# Substitutions in a minibinder against a DUF6879 protein

The starting design was a helical minibinder of 68 residues, docked by its first two helices against a DUF6879 domain-containing protein from Streptomycetaceae.

Target: MELISGAERNQLFESVERDAFHLELRDDYSVPDEDSPFTSWLRGENVDYSYMAPWTRLVRRVTSEGRTVRRVRVVTEPPSPYIRWEHATTRLNEEAGEDIRWLPRHLLPADAALPVGGNDWWLFDDRLLAVGHFDNDGRVLGSELVEEPETVAACVRLRHRLWAAAVPHRDYRLS

Starting binder: MTGERRLALKARRAGLSARQIVKIMRDALKDVKENGISEEAIEEMKKILREAGVADEVLEDYLAEISQ

Co-folded model of the target and the binder:
Amino acid sequence: MELISGAERNQLFESVERDAFHLELRDDYSVPDEDSPFTSWLRGENVDYSYMAPWTRLVRRVTSEGRTVRRVRVVTEPPSPYIRWEHATTRLNEEAGEDIRWLPRHLLPADAALPVGGNDWWLFDDRLLAVGHFDNDGRVLGSELVEEPETVAACVRLRHRLWAAAVPHRDYRLS
Amino acid sequence: MTGERRLALKARRAGLSARQIVKIMRDALKDVKENGISEEAIEEMKKILREAGVADEVLEDYLAEISQ
Repeated sequence: MELISGAERNQLFESVERDAFHLELRDDYSVPDEDSPFTSWLRGENVDYSYMAPWTRLVRRVTSEGRTVRRVRVVTEPPSPYIRWEHATTRLNEEAGEDIRWLPRHLLPADAALPVGGNDWWLFDDRLLAVGHFDNDGRVLGSELVEEPETVAACVRLRHRLWAAAVPHRDYRLS
Repeated sequence: MTGERRLALKARRAGLSARQIVKIMRDALKDVKENGISEEAIEEMKKILREAGVADEVLEDYLAEISQ
């Protein structure tokens, strides 16, 4: 299995004409750039959010011309400390132009199939998947490109269902 | 529109796979970063793109952009 880097995955946005959609299925991730800001946040200290700038610059550029960037974050309730951190930072993603919704895991449709084995994925223009692969500690290893029509179509159908069921960030309250 | 985006869009619309496009962009960036743009590397990239119907100037504009 050949994986592309995070930088190479981000280049895929250059061929996007309409929409990029991300499904997130984990309750935690090991993101090295978040280690210090997350620790500061847990301690109630001032948080340096500058690590987000490369991503938010990309998103602003993509969304400024009418293209959409959407996410559904599937989470277990009560939320993990990492998910509480993600929830607290999500306003920065939205300010850059992302449209983010939350779906409690117990509300996943009972008949929802996970076409790519429970991995996170990006879906670009209903034609291309970048499937995230993670190690045991939740650190991303890279993305697998998938263009196979039946798999892409299954993910398109799943996105439609999950997007419709998920709660917009502004309406999602942590319990 | 950046030269990167123009290249990516035209290559996609010309039917190149996502893997092919990633490889072209990876190779172009590596060549510029490490060695400067060689005539042989450029011609190989142009050949792939041209066979798919992408004009040579699209790659040339991208290479000029990343060489700055």

Binder helix 1 lay along target E14, S15 and E17, while helix 2 faced target E2, E8, Q11, L128 and E147. Arginines on both helices formed salt bridges with this acidic surface.

Every structure and binding outcome here was computed, not measured. Each mutant was built on, and compared with, the best design so far, called the reference.

## R19Y and M45F

Binder R19, in helix 2, formed a salt bridge with target E2; M45, in helix 3, had no steady target contact. These substitutions made for a much worse predicted binder and were discarded. The mutant had no reliable pose, so neither change could be singled out.

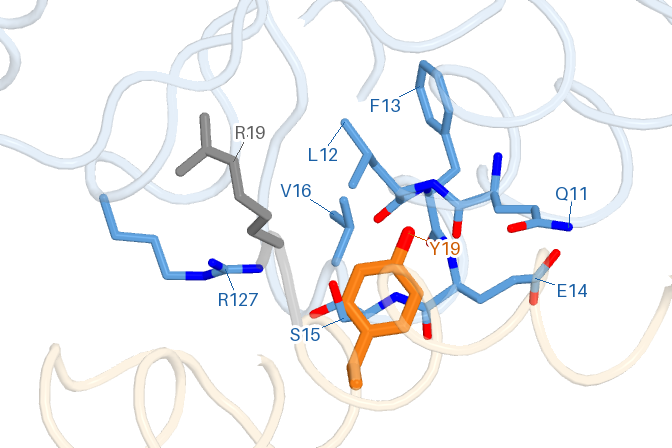
R19Y overlaid on the reference pose, with the old side chain gray, the new one orange and target residues, including Q11, S15 and R127, blue. Only one of the repeated predictions is pictured each time, with dashes for its possible hydrogen bonds; some don't hold up in repeat predictions, and the text doesn't count them.

## E4L, L29A and I37G

Binder E4, in helix 1, rested against the like-charged target E14. L29, in helix 2, grazed target Q11, and loop residue I37 had no lasting contact. Given these substitutions, predicted binding dropped sharply, and the reference stood. The pose was uncertain, leaving the cause unexplained.

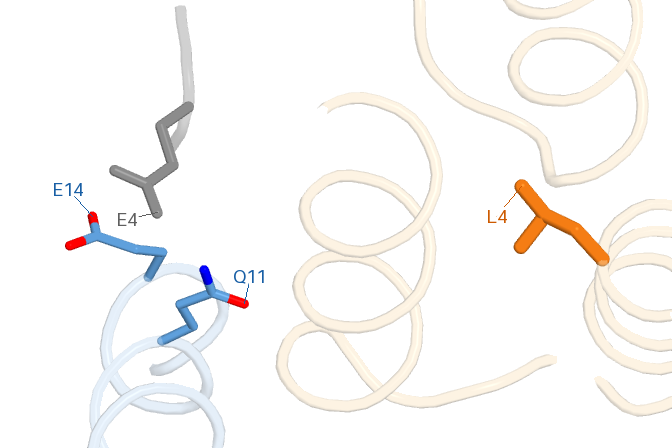
E4L overlaid on the reference pose, with target Q11 and E14.

## L9W, S17D and R19L

Binder L9, in helix 1, lay against target S15 and E17, loop residue S17 brushed target E147, and R19 paired with target E2. This mutant was predicted to engage the target far less strongly than the reference and was dropped. No dependable pose emerged, but adding an acid while removing a base may have suited the acidic surface poorly.

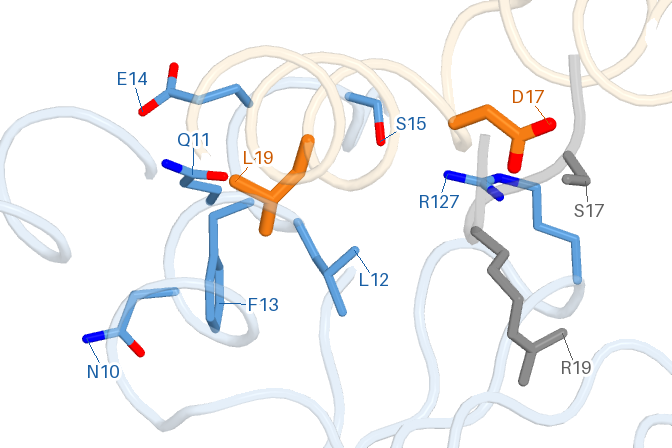
R19L and S17D overlaid on the reference pose, with target Q11, S15 and R127.

## E4M, V22A and R26D

Binder E4 touched target E14, while in helix 2, V22 leaned on target E8 and R26 formed a salt bridge with it. Calculations indicated that the substitutions strongly disfavored complex formation, so none was kept. The geometry was unresolved, though aspartate plausibly turned an attraction into repulsion.

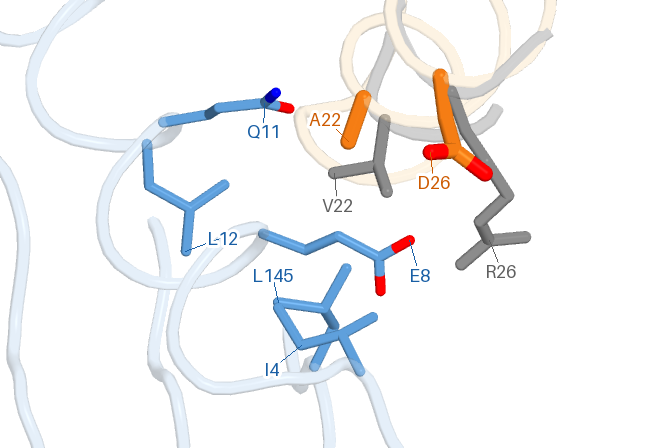
V22A and R26D overlaid on the reference pose, with target I4, E8 and Q11.

## L9K and R12H

Binder L9 covered target S15 and E17. R12, a turn along helix 1, hydrogen-bonded to the target S15 backbone and formed salt bridges with target E17 and D125. The pair made for a far worse modelled binder and was set aside. No trustworthy pose remained; histidine, shorter and mostly neutral, probably could not replace those bridges.

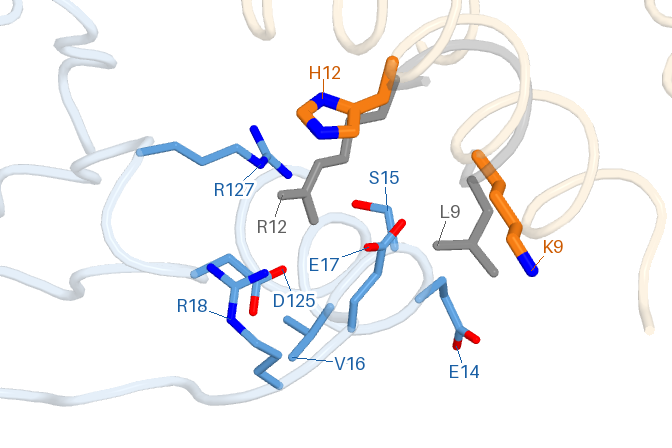
R12H and L9K, with target S15, E17, D125 and R127.

## R5S, A8E and R19Q

In binder helix 1, R5 hydrogen-bonded to the backbone of target E14 and V16, and A8 nestled against target E14 and S15. R19 paired with target E2. Predicted binding fell steeply, leaving the reference unchanged. The mutant could not be placed reliably, perhaps because it lost two positive charges and put an acid beside target E14.

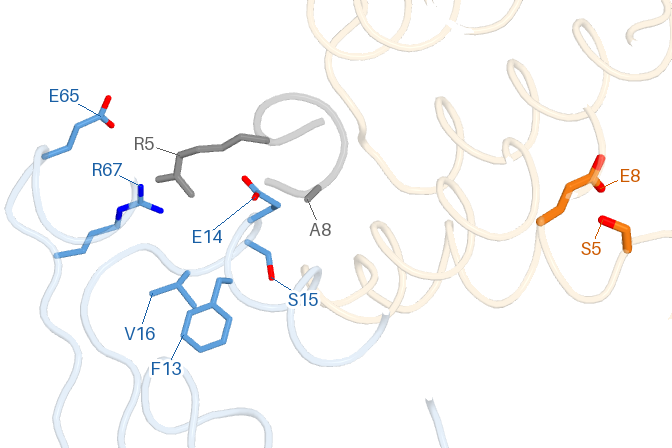
R5S and A8E overlaid on the reference pose, with target E14, S15 and V16.

## R19Y, L29K and S38T

Binder R19 bridged to target E2, L29 only skimmed target Q11, and loop residue S38 had no steady contact. This mutant was predicted to engage the target far more strongly than the reference, and replaced it.

Y19 lay against target E2, I4 and L145 and hydrogen-bonded to the backbones of E2 and L145. K29 hydrogen-bonded to target Q11, while T38 found no stable partner. Binder R12 also shifted, gaining a backbone hydrogen bond to target R127 and a salt bridge with target E147. It lost its hydrogen bond to target S15, its bridge to E17 and its closeness to the like-charged R18.

Tyrosine offers both a ring for packing and a hydrogen-bonding hydroxyl, which probably suited this patch. Yet R19Y had fared badly alongside M45F, so the accompanying substitutions mattered, and none could take sole credit.

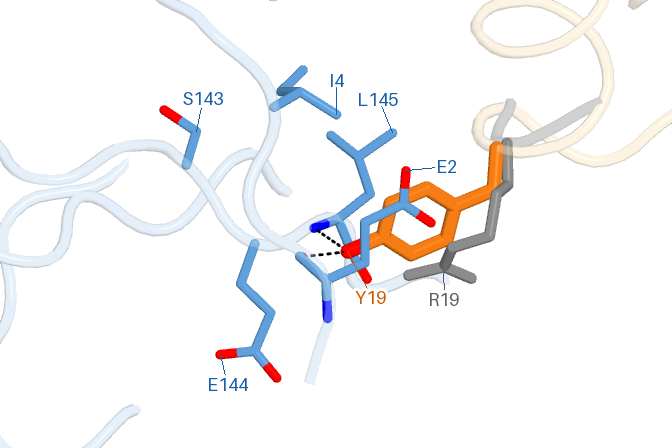
R19Y, with target E2, I4 and L145.

## E4D, R5G and A8K

Binder E4 and A8 touched target E14, while R5 held the target E14 and V16 backbone and now also paired with target E65. Calculations indicated that these substitutions heavily disfavored the complex, and they were abandoned. Although the pose was uncertain, glycine removed the bonding side chain and may have destabilized helix 1.

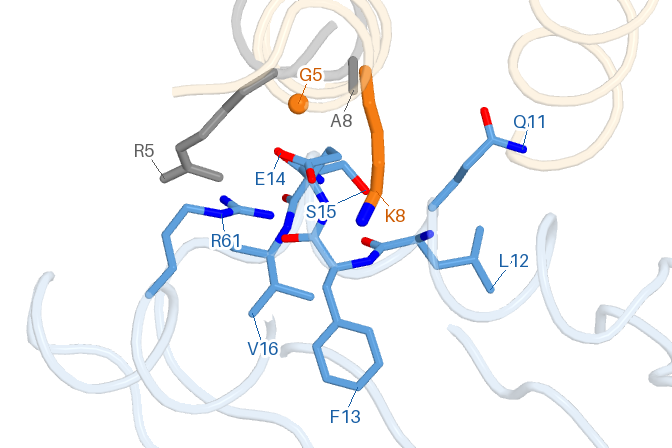
R5G and A8K overlaid on the reference pose, with target E14, S15 and V16.

## L9Y, Y19F and V22L

Binder L9 rested on target S15 and E17, Y19 bonded to the target E2 and L145 backbone, and V22 touched target E8. The set made for a much poorer predicted binder and was not retained. No clear pose resulted. Losing the hydroxyl at position 19 may have hurt, as may the extra bulk at 9 and 22.

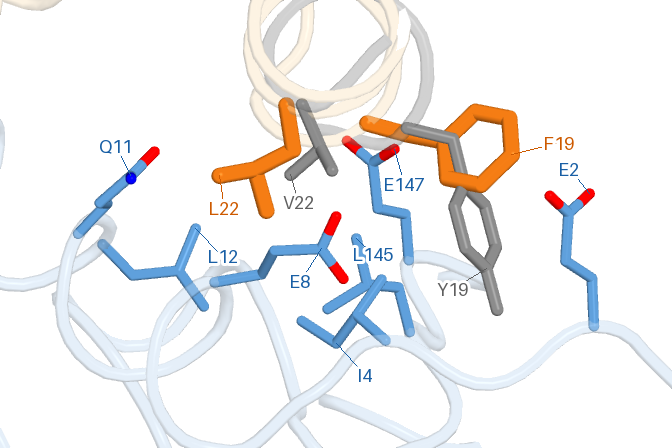
Y19F and V22L, with target E2, I4, E8 and L145.

## E4S, L9K and Y19K

Binder E4 adjoined target E14, L9 met target S15 and E17, and Y19 covered target E2, I4 and L145. Given these changes, computed binding dropped greatly, and the reference held. The mutant lacked a credible pose. Added positive charge apparently could not make up for removing the leucine and the ring.

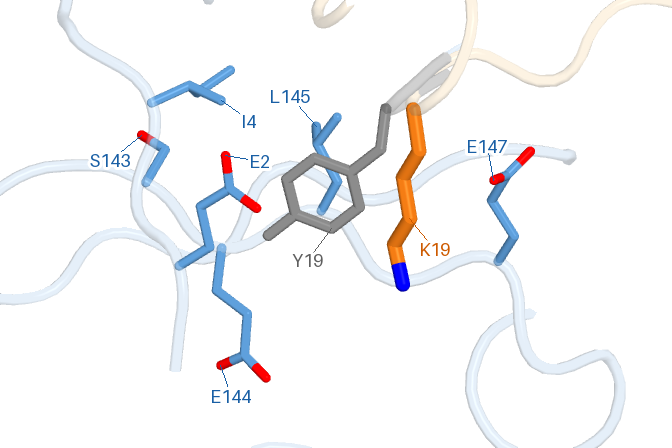
Y19K, with target E2, I4, L145 and E147.

## L9Y, R13K and A18V

In binder helix 1, L9 touched target S15 and E17, and R13 formed a salt bridge with the latter. In helix 2, A18 sat against target L128 and made a backbone hydrogen bond to target E147. This mutant was predicted to engage far more weakly than the reference and was discarded. Its placement was unreliable, though crowding at 9 or 18 was a possible cause.

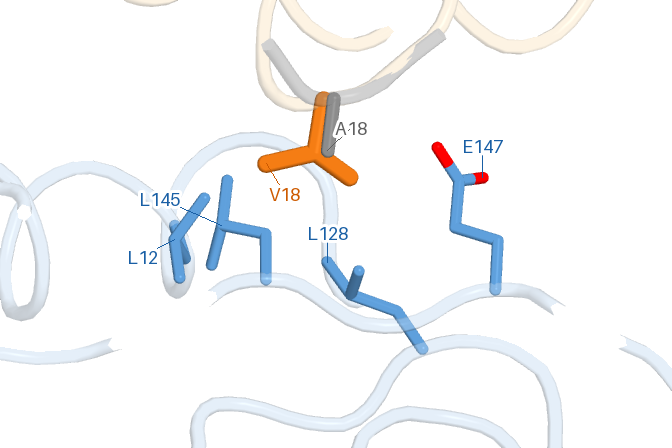
A18V overlaid on the reference pose, with target L128, L145 and E147.

## R5M, R13M and Y19M

Binder R5 and Y19 both hydrogen-bonded to the target backbone, and R13 paired with target E17. Calculations indicated that the methionines strongly disfavored association, so the reference remained. No pose was convincing, plausibly because methionine lacks both charge and a side-chain hydrogen-bond donor.

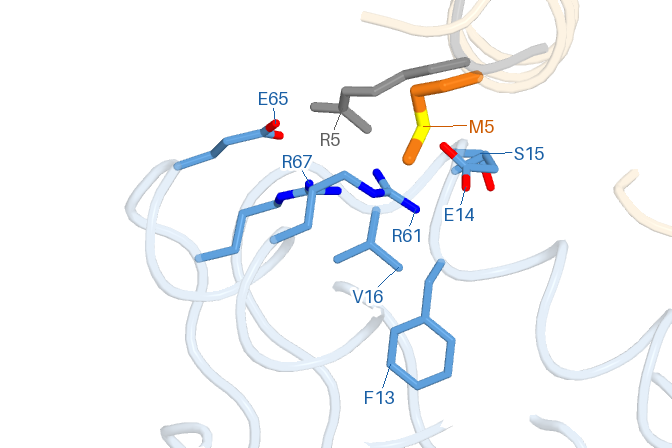
R5M overlaid on the reference pose, with target E14, V16 and E65.

## E4S, A8Q and L59F

Binder E4 sat beside the like-charged target E14, A8 touched target E14 and S15, and L59, in helix 4, had no persistent contact. These substitutions made for a better predicted binder, which became the reference.

S4 hydrogen-bonded to target E14. Q8 bonded to the target Q11 backbone and to target S15, against which it also rested, while F59 stayed out of steady contact. Binder R12 hydrogen-bonded to target S15 and recovered its bridge to E17, but lost its packing against S15 and its backbone bond to R127. Binder R5 lost its bridge to target E65.

Relieving repulsion and adding neutral hydrogen-bonding groups probably helped, although the contributions were not separated.

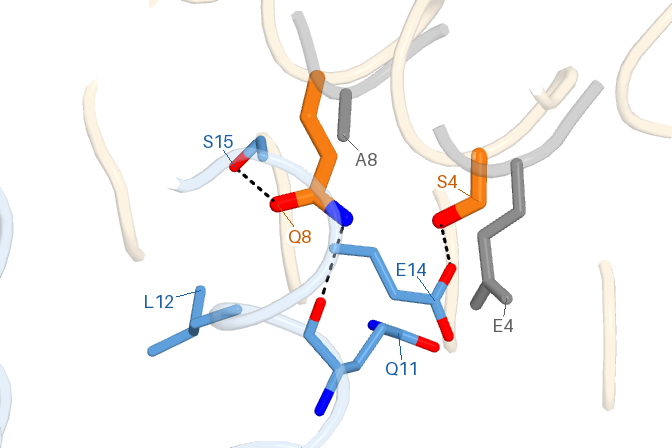
A8Q and E4S, with target Q11, E14 and S15.

## I37G and Q68E

Neither binder I37, in a loop, nor Q68, at the chain's end, steadily touched the target. Given this pair, predicted binding rose, and both were carried forward. The new residues made no steady contacts either, so the interface did not explain the gain. I37G had earlier fared poorly with E4L and L29A, a reminder that a losing combination need not condemn each member.

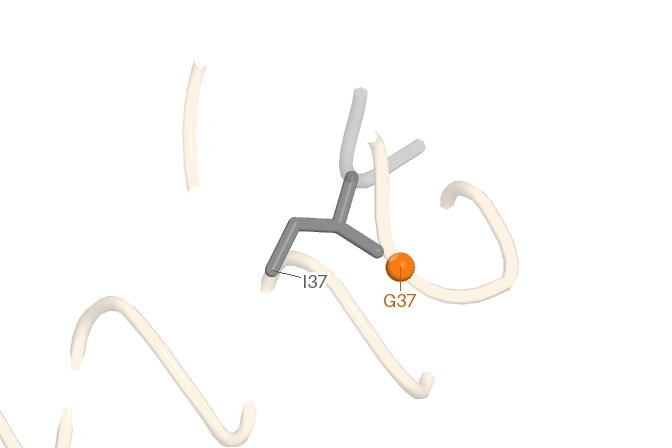
I37G, with no target residue near enough to draw.

## S17A, A18Y and Y62E

Binder S17 brushed target E147, A18 fitted against target L128 and E147, and Y62, in helix 4, grazed target Q11. This mutant was predicted to engage the target much less strongly than the reference and was rejected. It gave no reliable pose. As with valine, a larger residue at 18 may not have fitted, though neither was tested alone.

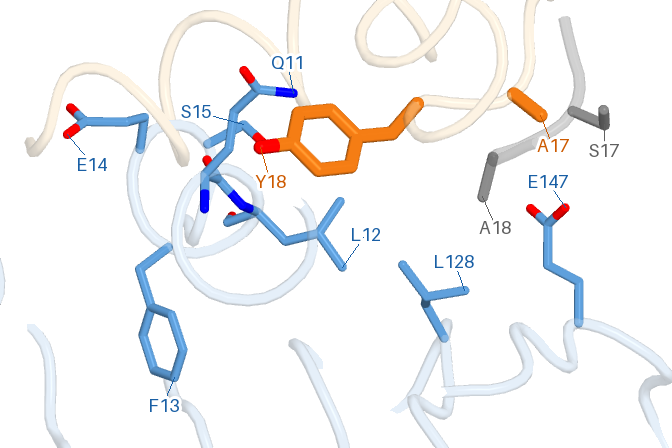
A18Y and S17A overlaid on the reference pose, with target Q11, L128 and E147.

## What this target wants from a binder

The best design carried E4S, A8Q, R19Y, L29K, I37G, S38T, L59F and Q68E. It was predicted to bind far better than the start, with a confidently modelled interface.

Final binder: MTGSRRLQLKARRAGLSAYQIVKIMRDAKKDVKENGGTEEAIEEMKKILREAGVADEVFEDYLAEISE

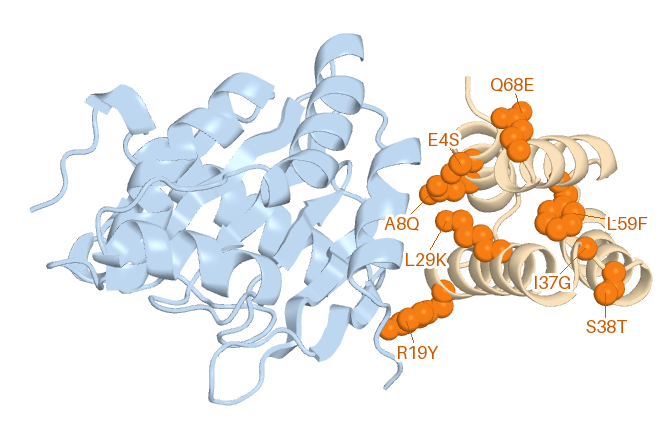
The final complex, with the target pale blue, the binder pale orange and side chains that differ from the start as orange spheres.

On binder helix 1, the predictions favored arginine at 5 to hold the backbone of target E14 and V16, and arginines at 12 and 13 to pair with target E17. Between them, glutamine at 8 bonded to target Q11 and S15, and leucine at 9 supplied packing. Serine at 4 avoided a like-charge contact, although its hydrogen bond was not among the final contacts.

On helix 2, they favored a small alanine at 18 against target L128 and E147, and tyrosine at 19 against target E2, I4 and L145. Valine at 22 rested on target E8, and arginine at 26 bridged to target E2 and E8. Methionine at 25 lay against target Q11, while lysine at 29 hydrogen-bonded to it.

The predictions disfavored combinations that placed binder acids near target E8 or E14, replaced those arginines or Y19, enlarged position 18, or put lysine or an aromatic residue at 9. Because every mutant combined substitutions, these preferences remained inferences, but positive charge alone did not appear to be enough for this acidic surface.